The starting design was a 63-residue minibinder of three helices. Its second and third helices lay against a largely hydrophobic site on the target, a coenzyme Q-binding protein COQ10 START domain-containing protein from unclassified Gammaproteobacteria.

Target sequence: MLKNINTKKIVPYSSIQMFELVDNIEDYPKFLPWCVKSFIHSRTNIEVEASLIVGFRGIDKTFSTKNILNKPKKIEIQLLEGPFRSLSGDWTFRDIVNSQSEIELNLSFESSVGPLNHVFENFFEQITKTQVLAFVKRANHLYG

Starting sequence: VKERYLRRARELYEEAKENFNPKAADLFREVYEEVRDNLDSFSEEELRRIVTLAAIFYPMLLQ

Here is the predicted structure of the unmutated complex.
Amino acid sequence: MLKNINTKKIVPYSSIQMFELVDNIEDYPKFLPWCVKSFIHSRTNIEVEASLIVGFRGIDKTFSTKNILNKPKKIEIQLLEGPFRSLSGDWTFRDIVNSQSEIELNLSFESSVGPLNHVFENFFEQITKTQVLAFVKRANHLYG
Amino acid sequence: VKERYLRRARELYEEAKENFNPKAADLFREVYEEVRDNLDSFSEEELRRIVTLAAIFYPMLLQ
């Protein structure tokens, strides 16, 4: 069964600022503790293919994604390869008054670990919240 | 052998208790207890996937 998780936050930065922060995948190792390395395999104005290396305690795993860009409003994410059965989602960025924006991360995933499916769904909920906060913290560093 | 996966699941939970709030740490506890209670029922491949995924998620929860 597909699980949908949503997290949103209002930030004092524009949608363009937040879009560019999220789309700058090469910067991820600087501020995401799980991301050891990132690679851009291809990039156009509307599409990015990238790999992220997650490292912990001697374990390295590669996540490969295809992102579809609708600058500055949306980044769609499709997992091409990784340790999950499936993962997809999107970031959306919506300008609001006073030079603020609302950023929102939506993720849909399917786990296949049997009796632990519910546990891993709950992991993903906590991870989604942690990732949104990590990007907000990075935005404060870059733009604040 | 399967016992190494039980040991690793336990270690993840013990570390999680020190580094995360109770809600997040409880997720690692649930993984550990399921592995402990059903060790013989899981294949080695299933244990590897469960423990590896939990290990990958651990740093993703760090602030």

All structures and binding effects described here were computed by a model, and none was measured.

The binder's second helix followed the target's stretch from P115 to Q126. Its third helix set F57 among target F84, F120, F123 and I127, and brought P59 and M60 against target W34. From the first helix, E15 formed a salt bridge with target R57. Each variant was built on the best design so far, called the reference, and judged against it.

The first variant was F57E+Y58F. Binder F57 occupied the target's phenylalanine cluster, while Y58 rested on target F56. The pair was predicted to weaken binding greatly, and the model could not place the binder with confidence. Burying a carboxylate among aromatic rings was probably more costly than removing a tyrosine hydroxyl, though the swaps were not tested separately.

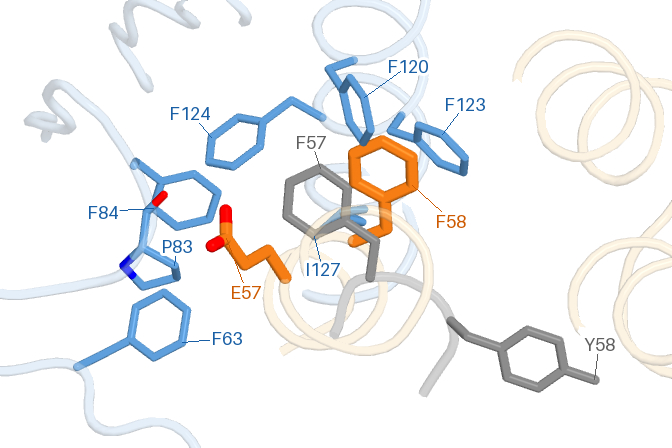
F57E+Y58F laid onto the reference's pose near target F84, F120 and F123, with old side chains gray, new ones orange and target residues blue. Throughout, dashed lines are the polar contacts of just the one model drawn; the text goes by what most predictions agree on, which may be fewer bonds.

E15D+L61Q shortened the acid paired with target R57 and replaced a leucine lying against target F123, Q126 and I127. A large predicted loss followed. D15 kept the salt bridge, but Q61 only grazed the leucine's partners, and binder K23 and V31 lost contacts with the target helix. Putting a polar amide on that hydrophobic patch seemed the likelier cause.

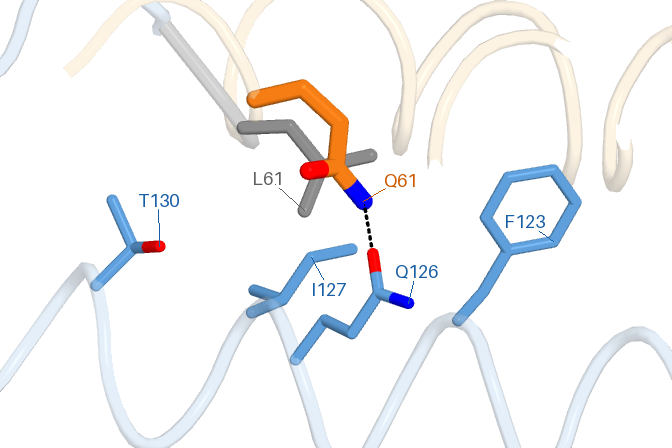
L61Q beside target F123, Q126, I127 and T130.

In E15D+A24N, the same swap opposite target R57 was joined by one at an alanine with no steady target contact. This was a better predicted binder, and it became the reference. D15 held the salt bridge, and N24 now reached target Q126. A polar side chain meeting a polar neighbor may have usefully extended the interface, but neither swap could be credited alone.

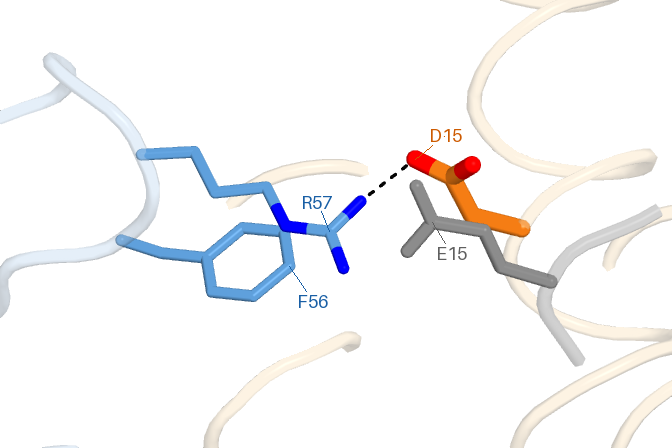
E15D with target F56 and R57.

Next came L53F+P59L, at a leucine touching target F84 and F120 and a proline touching target W34 and F56. The variant was predicted to impair binding. F53 met target F63, G82 and P83 instead, while L59 kept the proline's partners. Binder I56, M60 and L62 all lost contacts, suggesting that the added bulk disturbed the fit of the third helix.

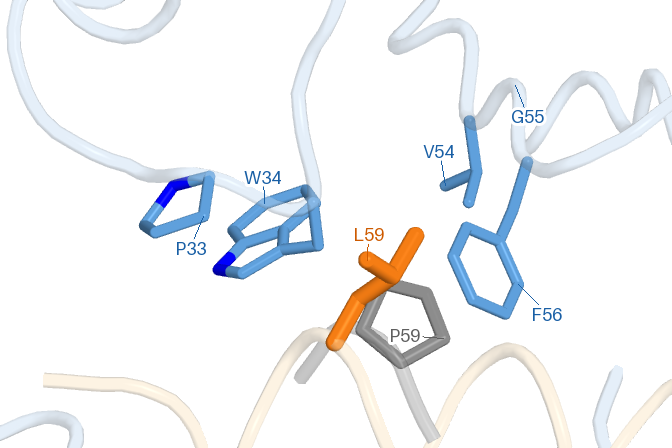
P59L near target P33, W34 and F56.

K23Y+V31R replaced a lysine that touched target Q126, close to the like charge of target K129, and a valine resting on target F123. By the model, the result was less likely to bind. Y23 still met Q126, and R31 lay along target V119, F120 and F123, hydrogen bonding to the V119 backbone. However, binder E30 and E34 lost their contacts, so the long, charged arginine may have crowded that end of the interface.

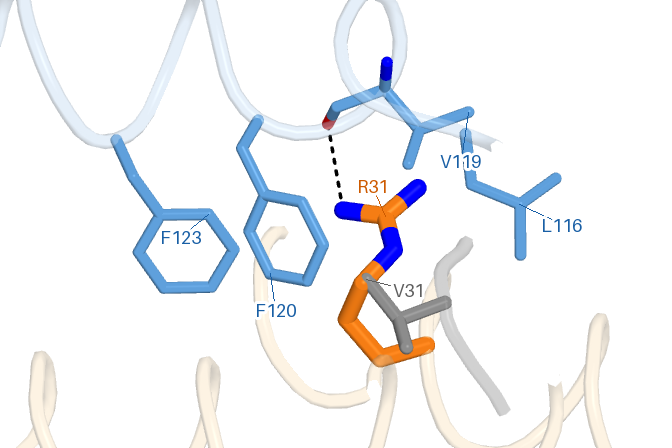
V31R among target L116, V119, F120 and F123.

L27I+M60K altered a leucine lying on target N122 and F123 and a methionine nestled among target W34, F63 and I127, its backbone hydrogen bonded to target Q131. Predicted binding fell sharply, and no reliable arrangement of the complex emerged. The most plausible cause was lysine's charge in a hydrophobic pocket, although the isoleucine could also have contributed.

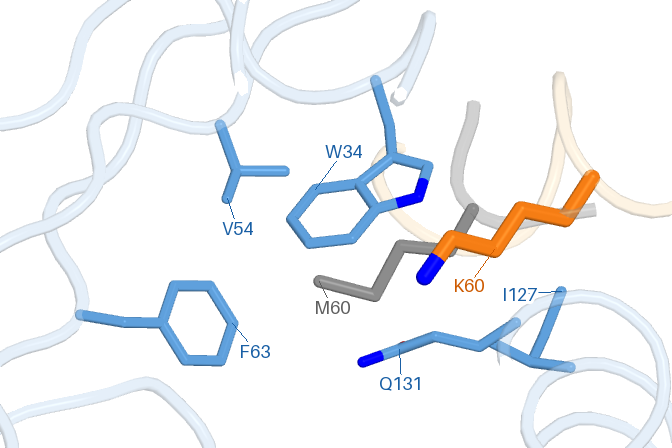
M60K with target W34, F63, I127 and Q131.

L53N+I56T made two positions on the third helix polar. L53 had touched target F84 and F120, and I56 had touched target K61, F63 and P83. Predicted binding was essentially unchanged, and the reference stayed. N53 retained only F120, and T56 only F63, which suggested that the packing given up here mattered relatively little.

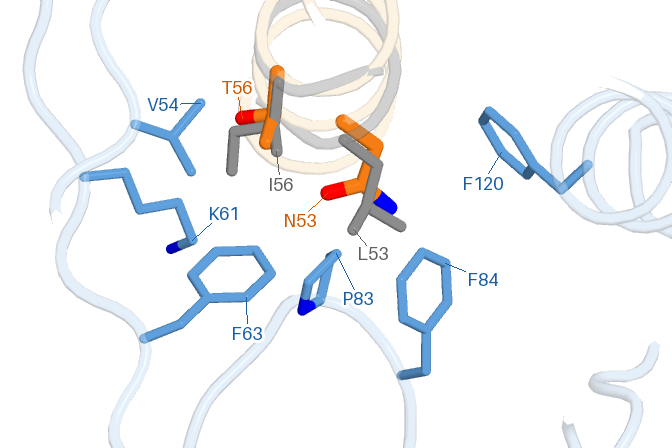
L53N+I56T near target K61, F63, P83, F84 and F120.

L53I+A55G changed the same leucine on target F84 and F120, along with an alanine that just brushed target F56. The outcome was a predicted loss. I53 kept both partners and G55 remained marginal, while binder M60 lost target F63. These contacts explained little; glycine's flexibility may have destabilized the helix.

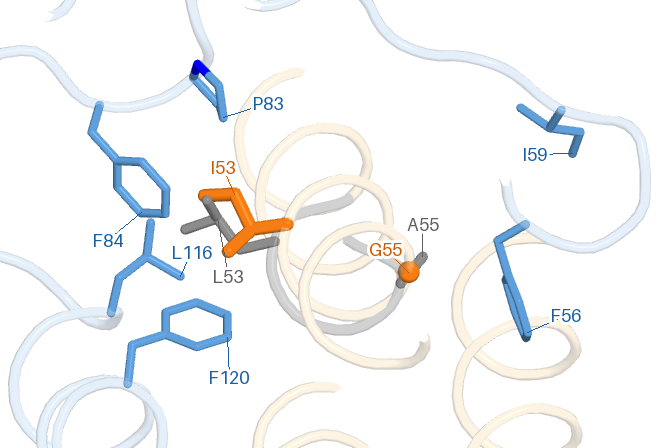
L53I+A55G with target F56, F84 and F120.

In F28Q+E34P, the old phenylalanine had leaned on target F123 and the old glutamate on target P115 and L116. The variant was a far poorer predicted binder, and the model found no convincing position for it. Proline lacks the backbone amide hydrogen that a helix relies on, so it may have distorted the second helix, while the glutamine removed an aromatic partner for target F123.

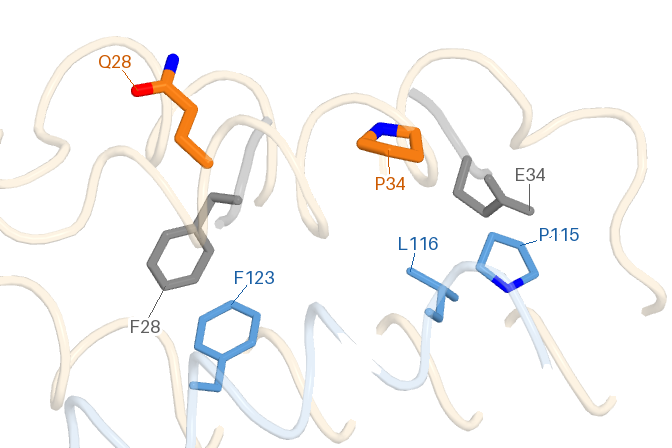
F28Q+E34P laid onto the reference's pose beside target P115, L116 and F123.

L27D+P59A exchanged the leucine on target N122 and F123 and the proline on target W34 and F56. Together the swaps were predicted to weaken binding. D27 sat against target V119 and F123, A59 kept only F56, and binder M60 and L61 lost some packing. A carboxylate between nonpolar side chains was a likely liability, though the alanine's share was unresolved.

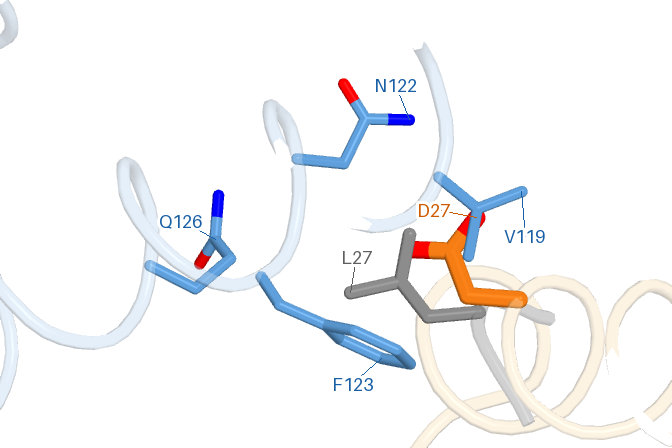
L27D beside target V119, N122, F123 and Q126.

N24T+V31M changed the asparagine touching target Q126 and the valine touching target F123. The model rated this variant less likely to bind. T24 formed a hydrogen bond to Q126, M31 met target F120 instead of F123, and binder L62 lost target P33. The mixed changes offered no clear cause, but a new hydrogen bond was evidently no guarantee of a predicted gain.

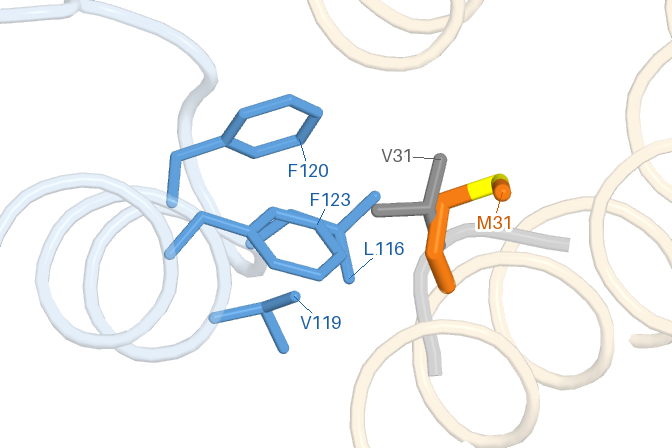
V31M among target L116, V119, F120 and F123.

F28Y+F57L added a hydroxyl to the ring on target F123 and replaced the ring surrounded by target F84, F120, F123, F124 and I127. Binding was predicted to weaken. Both new residues kept all the old partners, so the contacts did not account for it. Leucine may have filled the cluster less completely, or the hydroxyl may have been awkward to bury.

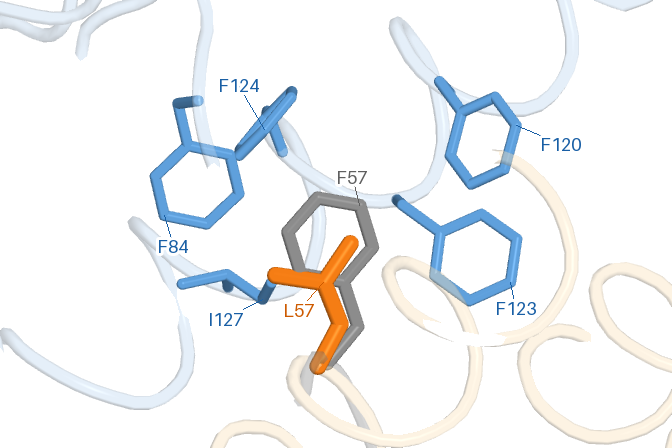
F57L with target F84, F120, F123, F124 and I127.

N24F+E34D enlarged the residue beside target Q126 and shortened the one lying on target P115 and L116. This produced a poorer predicted binder. F24 still touched Q126, but D34 no longer reached P115, and binder F57 lost target F124. Either the shorter reach or a hydrophobic ring at a polar edge could have been responsible.

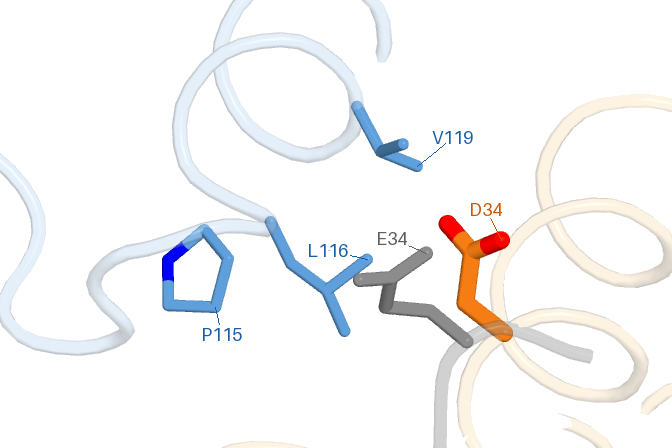
E34D near target P115, L116 and V119.

N19E+M60F replaced an asparagine that skimmed target R57 and the methionine among target W34, F63 and I127. The pair was predicted to strengthen binding and was carried forward as the reference. E19 made no steady contact, whereas F60 met target W34, V54 and I127 and preserved the backbone hydrogen bond to target Q131. An aromatic ring plausibly suited the tryptophan-lined pocket, although E19 may have added longer-range attraction to R57.

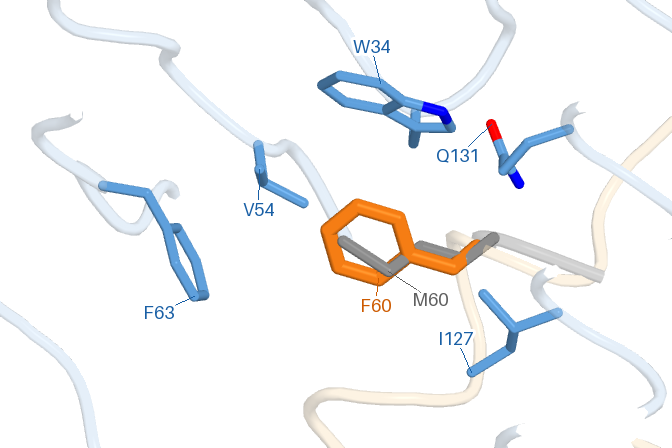
M60F among target W34, V54, F63, I127 and Q131.

In A54I+P59A, the old alanine had scarcely reached target F120, and the proline had touched target W34, V54 and F56. The result was a predicted gain, and both swaps entered the reference. I54 reached target F123, A59 kept W34 and F56, and binder L27 and V31 gained target V119 and L116, respectively. Isoleucine may have filled spare room, and alanine may have eased the helix. Since P59A had also appeared in a predicted loss, its own effect remained uncertain.

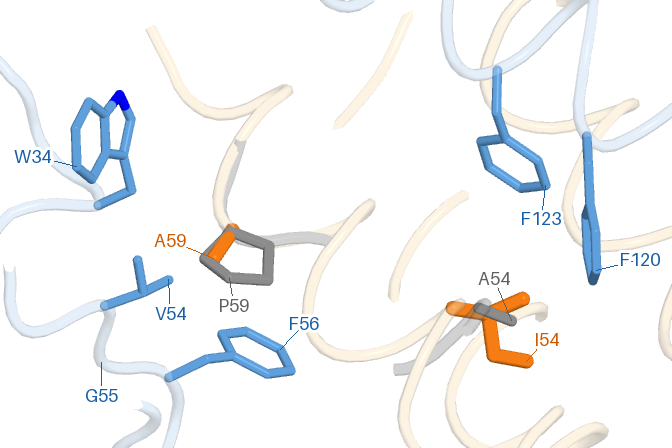
A54I+P59A with target W34, F56, F120 and F123.

I56W+F57W put tryptophans in place of the isoleucine on target K61 and P83 and the phenylalanine in the target's aromatic cluster. It was predicted to impair binding severely. The binder shifted: W56 took over part of the cluster, W57 moved to target F123 and Q126, and binder K23 and N24 lost Q126. The site probably could not hold both large rings in the original arrangement.

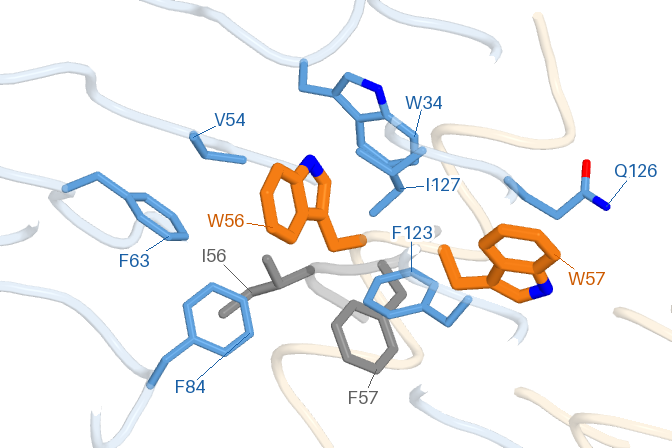
I56W+F57W near target F63, F84, F123, Q126 and I127.

L27I+Y58F changed the branching of the leucine on target V119, N122 and F123 and removed the hydroxyl from the tyrosine on target F56. This brought a predicted loss. Both positions kept their partners, but binder K23 lost target Q126 and V31 lost target L116, while E30 gained a hydrogen bond to target H118. The cause was unclear, though isoleucine's lower helix propensity was one possibility.

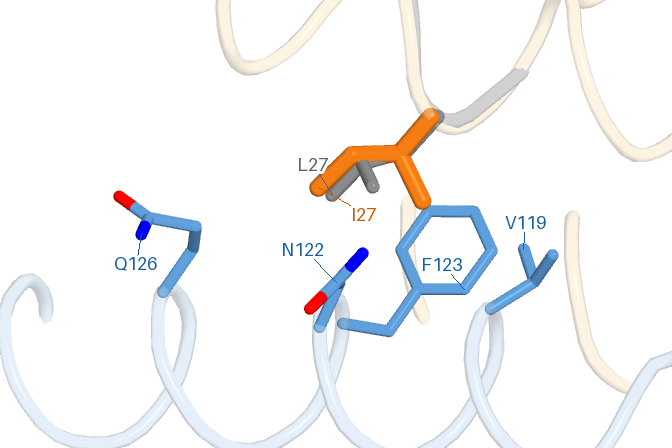
L27I beside target V119, N122, F123 and Q126.

The best design overall carried E15D+N19E+A24N+A54I+P59A+M60F. It was a far better predicted binder than the start, with a confidently modelled interface.

Final sequence: VKERYLRRARELYEDAKEEFNPKNADLFREVYEEVRDNLDSFSEEELRRIVTLIAIFYAFLLQ

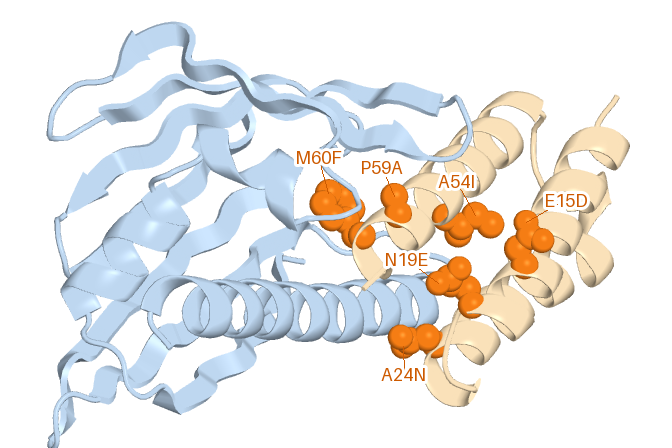
The whole final complex, with the target pale blue, the binder pale orange and the side chains that differ from the start as orange spheres.

The predictions favored a hydrophobic third helix, with phenylalanine at binder position 57 in the cluster around target F120 and F123, and another at 60 beside target W34. Binder I54 and L61, joined by L27 and F28 from the second helix, covered target F123. Toward the edges, the favored binder had a compact valine at 31, an acid at 15 for target R57, asparagine at 24 for target Q126, and a glutamate at 34 long enough to reach target P115. Binder positions 53 and 56 tolerated smaller polar residues.

Because the swaps came in pairs, these preferences remained inferences. The predictions argued against charged or strongly polar residues at binder positions 27, 28, 31, 57, 60 and 61, against proline at 34 or glycine at 55 within the helices, and against paired tryptophans at 56 and 57.